# Side-chain replacements in a minibinder against a bacterial four helix bundle protein

The target was a bacterial four helix bundle protein.

Target sequence: MPKITAFEELTCWKEARTLVKKIYSATHESPFSKDFGLRDQIQRASVSVMTNISEGFSRYHRKESVRFFDFSQSSAAEVKSLLYVAEDLGYLSNEKAKELREQATSCQRLVLGLIKHFNKQ

Starting binder sequence: MTEDEAFNKAMEVYDELVAAGKDSPEEVVNAIKAIAKEAGIDDKKLLKEFEMARKQAKQYYDEN

Predicted complex (target, then binder):
Amino acid sequence: MPKITAFEELTCWKEARTLVKKIYSATHESPFSKDFGLRDQIQRASVSVMTNISEGFSRYHRKESVRFFDFSQSSAAEVKSLLYVAEDLGYLSNEKAKELREQATSCQRLVLGLIKHFNKQ
Amino acid sequence: MTEDEAFNKAMEVYDELVAAGKDSPEEVVNAIKAIAKEAGIDDKKLLKEFEMARKQAKQYYDEN
């Protein structure tokens, strides 16, 4: 049975790509777009979710892979935290902030699954 | 119990079931539903999230 051979095949990577697209779309709307500091911070954190998955997949040793996957799930937590700031400032509706946090959580849970090795016998 | 705690618990309970040789599909589903009930959350949502993560881990680690 063929093994995953490219990081683009990982569900967590696809979910992270979707998160990045959603974060960039949300941060380009006024007044969020005018808060350059918060906008930059959340954009970088969301990209880190995606890139750390790619890095973890590309490492030869499993311990190194897990370290990058841990960085990815931590970046997802940062995105979730920053979304509360954006919501509290009125940059995002409660519904939009919840949607984005759920996307980040989906990424995080999928990555945690890789770290924890569900299927050991 | 929060949704995040329920998901983490589901992963832990699954590992315990596998280690004990008690991981039939029915046993896993029942255990996950019990966790969702304890947490007061939608069991279908928790099951879906758990199965997505498990499927990905199997594919990544090439496990049976």
């Amino acid at each position: 049975m063929p093994k995953i051979t490219a990081f683009e095949e990982l569900t967590c990577w696809k979910e992270a790509r979707t998160l990045v697209k959603k974060i960039y779309s949300a941060t380009h709307e006024s007044p969020f777009s005018k808060d350059f500091g918060l906008r930059d911070q959340i954009q970088r954190a969301s990209v880190s979710v995606m890139t750390n998955i790619s890095e973890g997949f590309s490492r030869y040793h499993r311990k190194e892979s897990v370290r990058f996957f841990d960085f990815s799930q931590s970046s997802a937590a940062e995105v979730k935290s920053l979304l509360y700031v954006a919501e509290d400032l009125g940059y995002l509706s409660n519904e939009k902030a919840k949607e984005l946090r759920e996307q980040a959580t989906s990424c995080q849970r999928l990555v945690l699954g890789l770290i924890k090795h569900f299927n050991k016998q | 119990m929060t949704e995040d705690e329920a998901f983490n618990k589901a992963m832990e309970v699954y590992d315990e079931l596998v280690a004990a040789g008690k991981d039939s599909p029915e046993e896993v589903v029942n255990a996950i539903k019990a966790i969702a009930k304890e947490a007061g959350i939608d069991d279908k949502k928790l099951l879906k999230e758990f199965e997505m993560a498990r499927k990905q881990a199997k594919q990544y680690y090439d496990e049976n």

All structures were computed rather than measured, so every effect on binding should be read as a prediction.

## Round 1: A57I+K58F+E63P

Binder Ala57, in helix 3, grazed target Gly113 and Leu114, while neighboring Lys58 and loop residue Glu63 had no steady partner. With Ile, Phe and Pro in their places, predicted binding was greatly reduced. The variant could not be placed reliably on the target, so no contacts explained the loss, and the starting design remained the parent sequence.

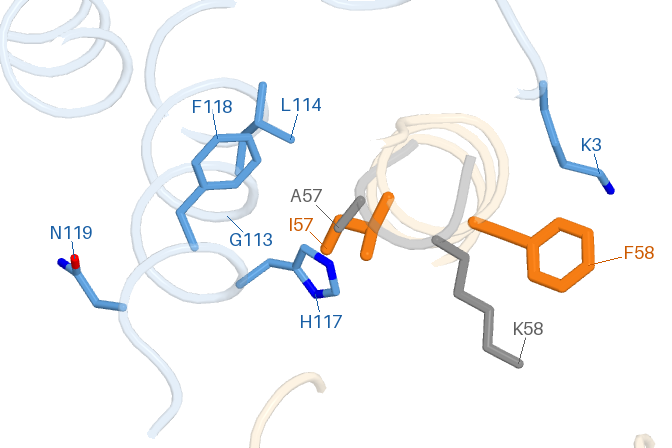
A57I and K58F near target Gly113, Leu114 and His117, with old side chains gray, new ones orange and target residues blue. Here and below, any dashes link polar atoms that lie close in one sampled model; the text goes by what most predictions agree on, which may be fewer bonds.

## Round 2: M11F+A53Y+Q56F

Aromatic residues replaced binder Met11 in helix 1, which lay against target Leu112 and Lys116, and Ala53 and Gln56 in helix 3, which both touched target Leu110. Gln56 also hydrogen-bonded to the target backbone at Thr11, Cys12 and Leu110. The variant was expected to be a far weaker binder. No dependable complex emerged, perhaps because the rings crowded the interface and Phe could not supply those hydrogen bonds.

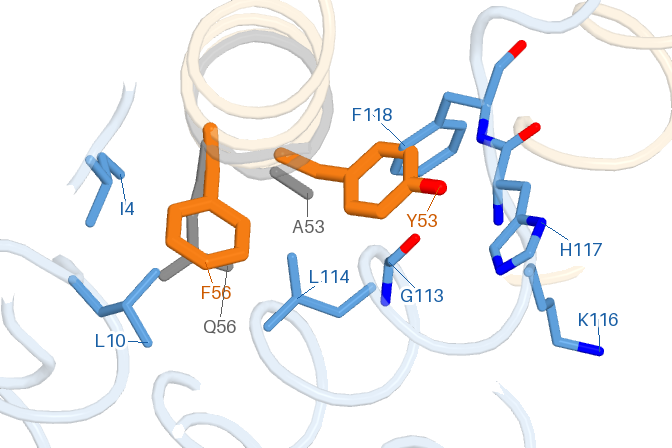
Q56F and A53Y superimposed on the parent's pose, near target Leu10, Gly113 and Leu114.

## Round 3: M11L+Q59R+D62G

Binder Met11, resting on target Leu112 and Lys116, became Leu. Gln59 in helix 3, against target Ile4, became Arg, and loop residue Asp62, against target Lys3, became Gly. Predicted binding was improved, and the variant became the parent sequence.

Leu11 kept the earlier contacts and added target Gly113, whereas Gly62 only brushed target Lys3. Arg59 formed a salt bridge with target Glu9, lay along Met1 and Ile4, and hydrogen-bonded to the backbone of Pro2 and, through its own backbone, Ile4. A long, positive side chain probably suited this N-terminal stretch and its nearby acid, although no replacement was tested alone.

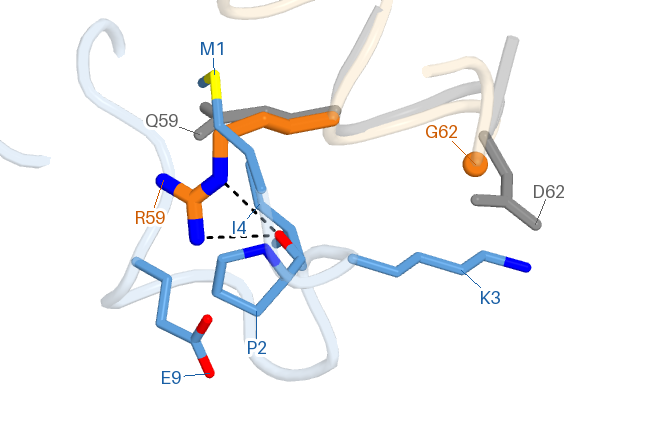
Q59R and D62G beside target Met1, Pro2, Lys3, Ile4 and Glu9.

## Round 4: F7V+L11E+E12K+R59F

In binder helix 1, Phe7 touched target Arg109, Leu11 covered Leu112, Gly113 and Lys116, and Glu12 skimmed Lys116. Binder Arg59 paired with target Glu9. Replacing all four was predicted to be severely damaging, and no credible binding mode was found. Plausible causes included a charge on a nonpolar patch, a lysine facing a lysine and the loss of the salt bridge.

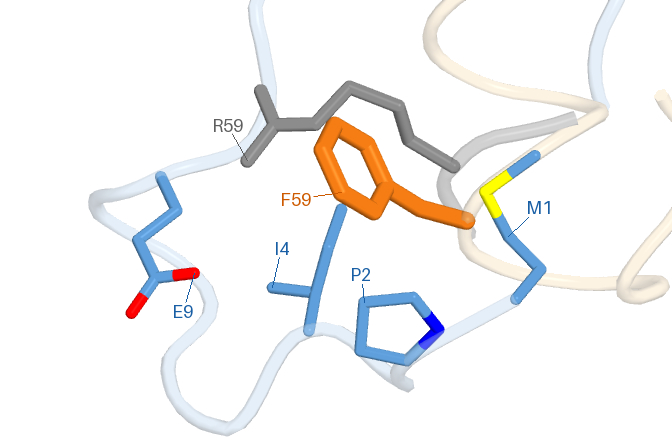
R59F with target Met1, Pro2, Ile4 and Glu9.

## Round 5: E12T+A57N+Y61W

Binder Glu12 lay at the edge of target Lys116, and Ala57 rested on target His117. Tyr61, in helix 3, touched target His117 and Phe118 and hydrogen-bonded to the Leu114 backbone. Replacing them gave a poorer predicted binder.

Thr12, Asn57 and Trp61 hydrogen-bonded to target Lys116, the Gly113 backbone and His117, respectively. These gains apparently did not offset losing the Leu114 bond, the binder Asp4 salt bridge to target Lys80 and the binder Leu11 contact with target Leu112.

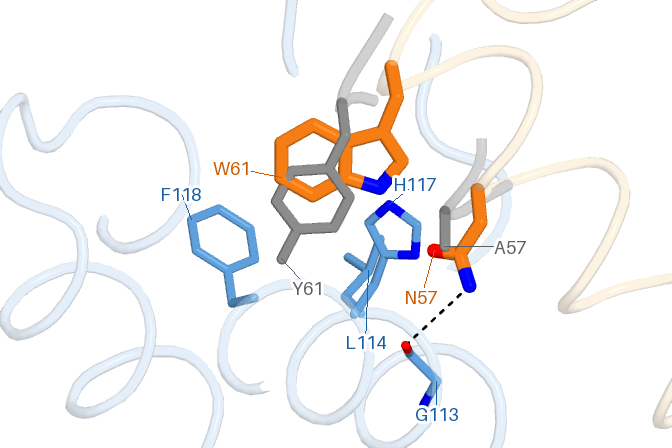
Y61W and A57N with target Gly113, Leu114, His117 and Phe118.

## Round 6: D4N+F7Y+Y61F

Binder Asp4, in helix 1, formed salt bridges with target Lys80 and Arg109, Phe7 leaned on Arg109, and Tyr61 bonded to the target Leu114 backbone. Predicted binding was reduced when they became Asn, Tyr and Phe.

Asn4 and Tyr7 both hydrogen-bonded to target Arg109, and binder Asp15 gained a salt bridge to target Lys116. Phe61 kept its packing but lost the backbone bond, and Leu11 left target Leu112. Removing the charge between two basic target residues may have contributed.

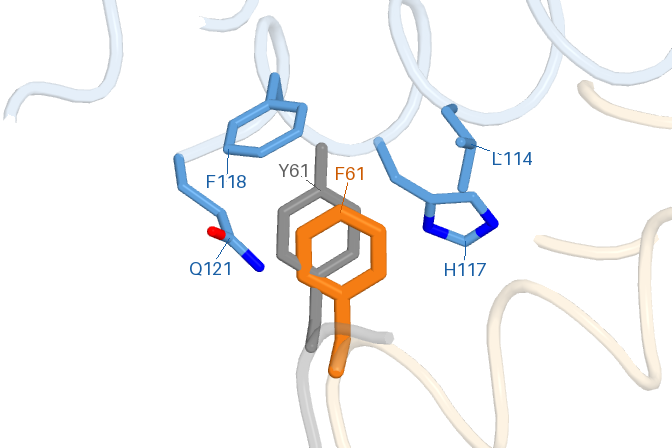
Y61F beside target Leu114, His117, Phe118 and Gln121.

## Round 7: E49D+M52V+Q56F+E63S

In binder helix 3, Glu49 paired with target Arg109, Met52 grazed Leu110, and Gln56 bonded to the target backbone. Binder Glu63 just reached target His117. The variant replacing all four was expected to be a weaker binder.

It sat differently on the target, with Phe56 against target Leu10, Phe57, Phe69 and Phe118, Val52 against Glu9 and Leu10, and Asp49 without a salt bridge. Gln56 and Glu49 may have helped fix the original orientation.

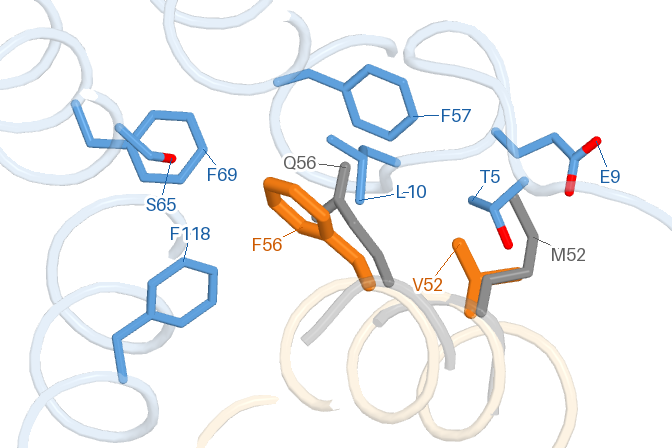
Q56F and M52V near target Glu9, Leu10, Phe57 and Phe69, with the parent binder overlaid on the variant's pose.

## Round 8: D4W+F7W+N8S

Tryptophans replaced binder Asp4, the partner of target Lys80 and Arg109, and Phe7, which also met Arg109. Ser replaced Asn8, at the fringe of target Leu112. The combination was predicted to be damaging.

Trp4 spread over target Gln108, Arg109 and Leu112, and Trp7 bonded to the Arg109 backbone. However, the Asp4 salt bridges disappeared and binder Lys45 came close to the like-charged Arg109. As in round 6, this region seemed to prefer an acid.

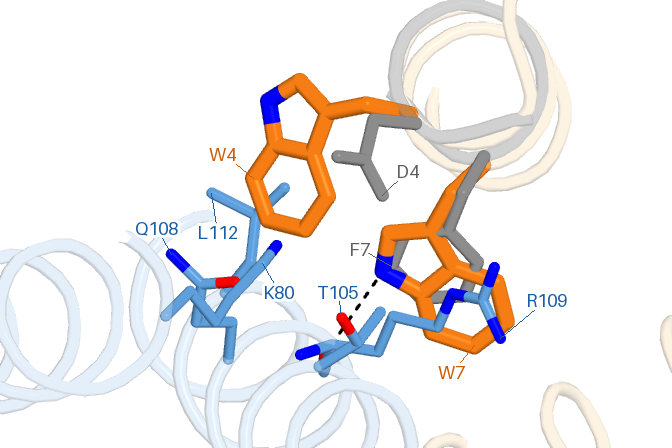
D4W and F7W with target Lys80, Gln108, Arg109 and Leu112.

## Round 9: N8E+D15F+Y61F

In binder helix 1, Asn8 scarcely reached target Leu112 and Asp15 touched Lys120, while Tyr61 in helix 3 bonded to the target Leu114 backbone. Glu, Phe and Phe at these positions produced a better predicted binder, which became the parent sequence.

Glu8 and Phe7 now contacted target Leu112, Phe15 covered Lys116, His117 and Lys120, and Phe61 lay against His117, Phe118 and Gln121. Broader packing may have outweighed the lost hydrogen bond. Y61F had also appeared in round 6, so its own value remained unclear.

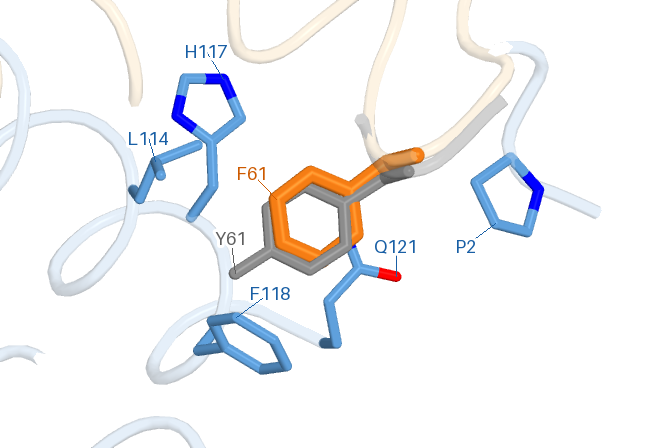
Y61F among target Leu114, His117, Phe118 and Gln121.

## Round 10: F15D+K22I+K55Y+Y60F

Binder Phe15 covered target Lys116, His117 and Lys120, and Tyr60 in helix 3 sat among target Leu10, Phe57, Phe69, Leu114 and Phe118. Binder Lys22, in a loop, and Lys55, in helix 3, had no lasting contacts. Predicted binding was sharply reduced by the four replacements.

Phe60 kept the same neighbors, Tyr55 reached target Met1, and Asp15 formed salt bridges with target Lys116 and Lys120. Yet binder Phe7, Glu8 and Leu11 all lost target Leu112, suggesting that helix 1 was less well seated.

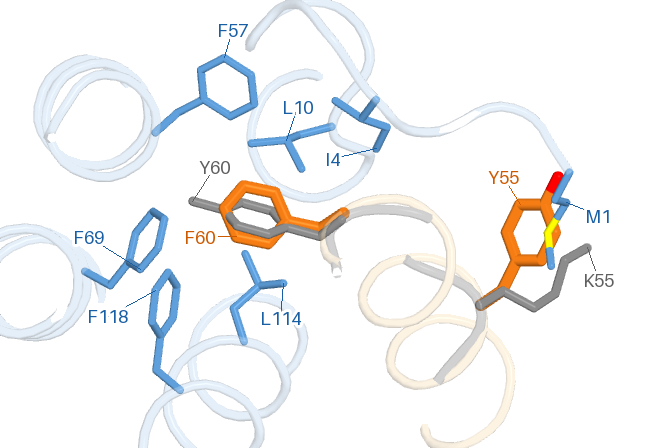
Y60F and K55Y with target Met1, Leu10, Phe57 and Phe69.

## Round 11: F7W+E49Y+R59Y

Binder Phe7 touched target Arg109 and Leu112, while Glu49 and Arg59 formed salt bridges with target Arg109 and Glu9, respectively. With Trp, Tyr and Tyr there, the design was expected to be a weaker binder.

Trp7 and Tyr49 still met target Arg109, but Tyr59 hardly engaged the target, and binder Gln56 lost its bond to target Thr11. The rings were apparently poor substitutes for complementary charges.

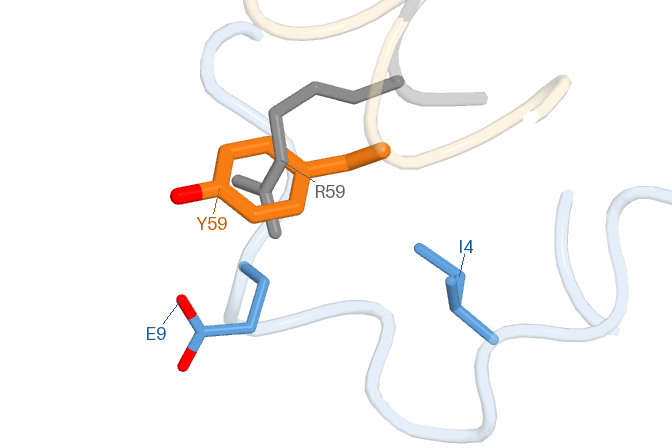
R59Y beside target Ile4 and Glu9.

## Round 12: E12D+E49Y+M52F+E63R

Binder Glu12 and Glu49 paired with target Lys116 and Arg109, Met52 rested on target Leu110, and Glu63 hydrogen-bonded to target Gln121. Replacing them yielded a much poorer predicted binder. Its position on the target was too uncertain to assign contacts, although added bulk and a lost acid near Arg109 were possible causes.

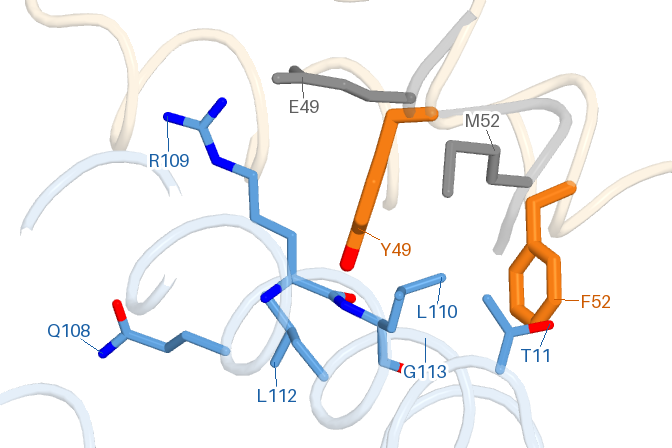
M52F and E49Y superimposed on the parent's pose, near target Thr11, Arg109 and Leu110.

## Round 13: F15G+D43E+R59Q

Binder Phe15 lay across target Lys116, His117 and Lys120, Arg59 engaged target Ile4 and Glu9, and Asp43 in helix 3 had no stable contact. Their replacement was predicted to be damaging.

Gly15 only skimmed target Lys120, and Glu43 remained unengaged. Gln59 kept the backbone bond with target Ile4 but lacked the salt bridge, and binder Glu12 lost its own to target Lys116. Diminished charge pairing was a likely contributor.

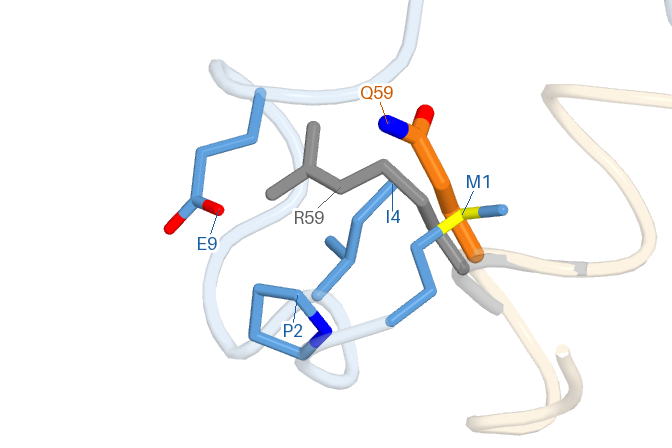
R59Q with target Met1, Pro2, Ile4 and Glu9.

## Round 14: E12D+F15G+A19R+F61Y

In binder helix 1, Glu12 paired with target Lys116, Phe15 covered Lys116, His117 and Lys120, and Ala19 had no regular partner. Binder Phe61 touched target His117, Phe118 and Gln121. Together, the replacements were predicted to be advantageous, and the variant became the parent sequence.

Asp12 kept the salt bridge and also packed against target Lys116, while Gly15 and Arg19 merely brushed Lys120. Tyr61 regained the bond to the target Leu114 backbone and, along with Tyr60, reached target Arg62. Closer seating of helix 3 may explain the gain, and Phe15 appeared dispensable in this setting.

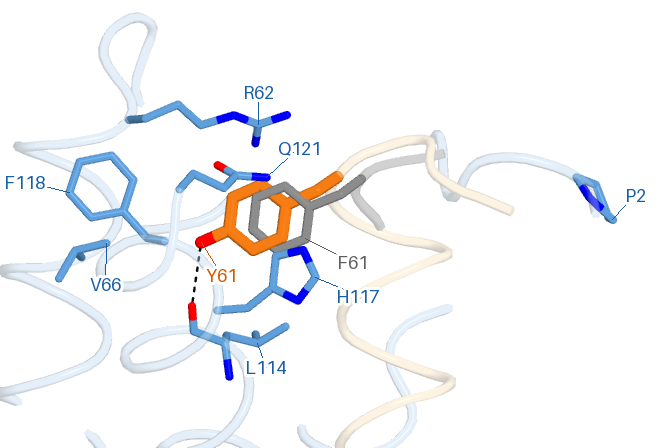
F61Y with target Arg62, Leu114, His117 and Phe118.

## Round 15: A10S+I41V+M52A

Binder Ala10 in helix 1 and Ile41 in a loop made no consistent target contact, whereas Met52 lay on target Leu110. Predicted binding was essentially unchanged by their replacement, and the parent sequence was retained. Ala52 hardly reached Leu110, suggesting that the methionine contact was peripheral.

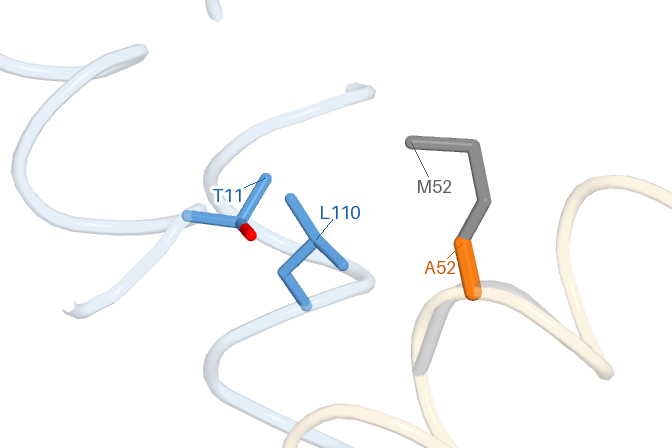
M52A near target Thr11 and Leu110.

## Round 16: E49D+Q56E+Y60I

Binder Glu49 paired with target Arg109, and Gln56 bonded to the target backbone at Thr11, Cys12 and Leu110. Binder Tyr60 nestled among target Leu10, Phe57, Phe69 and Leu114 and hydrogen-bonded to Arg62. The variant was expected to be a much weaker binder.

Asp49 kept the salt bridge. Glu56 lost the bond to target Leu110, probably because a carboxylate, unlike an amide, cannot donate a hydrogen bond. The smaller Ile60 reached only target Leu10 and Leu114, presumably leaving the aromatic pocket underfilled.

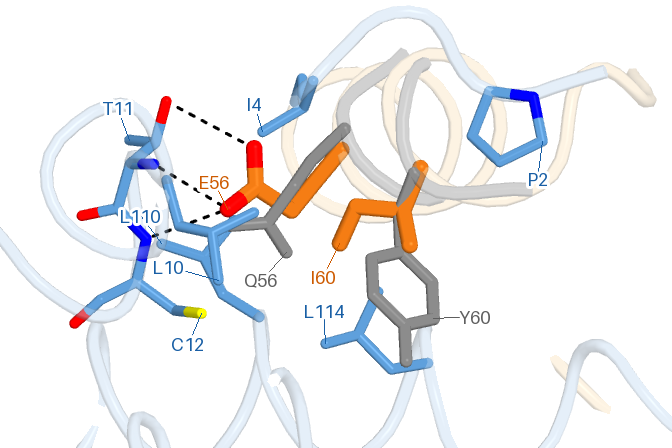
Q56E and Y60I with target Leu10, Thr11, Cys12, Leu110 and Leu114.

## Round 17: L11M+R59Q+Y60F

Binder Leu11 covered target Leu112, Gly113 and Lys116, Arg59 held the target's N-terminus and Glu9, and Tyr60 hydrogen-bonded to target Arg62. Changing them to Met, Gln and Phe was predicted to be highly damaging.

Met11 lost target Leu112, and Gln59 kept its packing without the hydrogen bonds or salt bridge. Phe60 stayed in the pocket, bonding to target Arg62 through a backbone group. The losses may have added up, and the hydroxyl's share could not be separated.

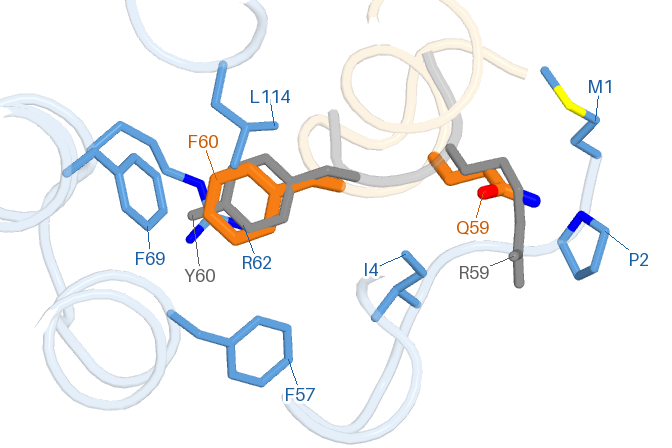
Y60F and R59Q with target Met1, Ile4, Phe57, Arg62 and Phe69.

## Round 18: F7Y+L11A+D12R+R19K

Along binder helix 1, Phe7 and Leu11 shared target Leu112, Asp12 paired with Lys116, and Arg19 grazed Lys120. Predicted binding was greatly reduced after all four were replaced. No trustworthy complex was obtained, but as in round 4, the variant had lost Leu11 and put a positive charge opposite target Lys116, either of which could have been responsible.

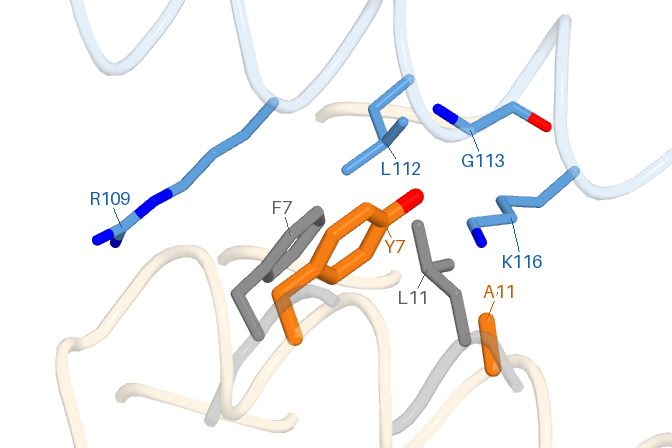
L11A and F7Y superimposed on the parent's pose, near target Arg109, Leu112, Gly113 and Lys116.

## Round 19: L11V+V18A+A57K

Binder Leu11 spanned target Leu112, Gly113 and Lys116, Val18 in helix 1 touched target Lys120, and Ala57 sat against target His117. Their replacement gave a far poorer predicted binder.

Val11 retained only target Lys116, and Ala18 lost Lys120. Lys57 hydrogen-bonded to target His117, but binder Ala53, Tyr60 and Tyr61 lost their packing against target Leu110, Arg62 and His117, respectively. The shorter residues probably loosened helix 1, while the long lysine may have displaced helix 3.

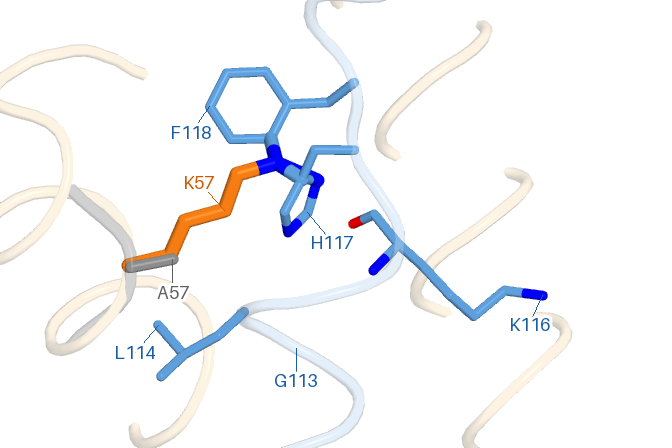
A57K beside target Gly113, Leu114, His117 and Phe118.

## The final design and the target's preferences

The best predicted binder was the round 14 design, which differed from the start by N8E+M11L+E12D+D15G+A19R+Q59R+D62G. It was expected to be a far stronger binder than the starting design.

Final binder sequence: MTEDEAFEKALDVYGELVRAGKDSPEEVVNAIKAIAKEAGIDDKKLLKEFEMARKQAKRYYGEN

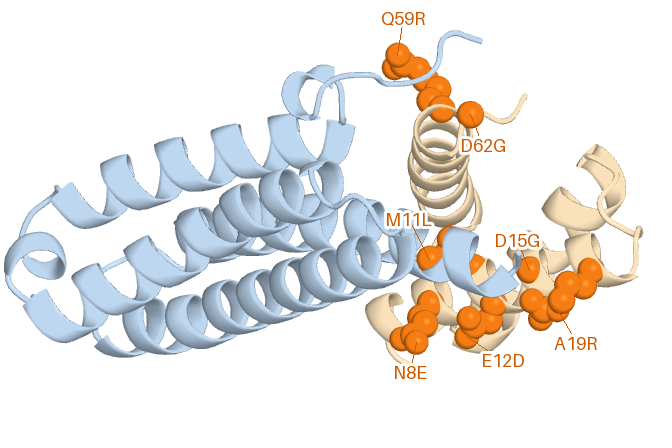
The whole final complex, with the target pale blue, the binder pale orange and side chains that differ from the start as orange spheres.

Because replacements always came in groups, preferences at single positions were inferences. In binder helix 3, the predictions favored Gln56, whose amide could both donate and accept hydrogen bonds with the target backbone, and Arg59, which spanned the target's N-terminus and Glu9. They also favored Tyr60 in the pocket lined by target Leu10, Phe57, Phe69 and Leu114, since every variant lacking it fared far worse. Binder position 61 accommodated Tyr or Phe against target His117 and Phe118, with Tyr adding a backbone hydrogen bond.

In binder helix 1, the predictions favored nonpolar Phe7 and Leu11 around target Leu112. They favored acids opposite the target's basic residues, with binder Asp4 facing Lys80 and Arg109, Glu49 of helix 3 facing Arg109, and Glu8 and Asp12 facing Lys116. Binder positions 15 and 52 seemed less demanding.

The predictions disfavored enlarging binder Ala53 or Ala57, shrinking or charging Leu11, placing a positive residue at position 12, and trading salt bridges or the Gln56 hydrogen bonds for aromatic bulk.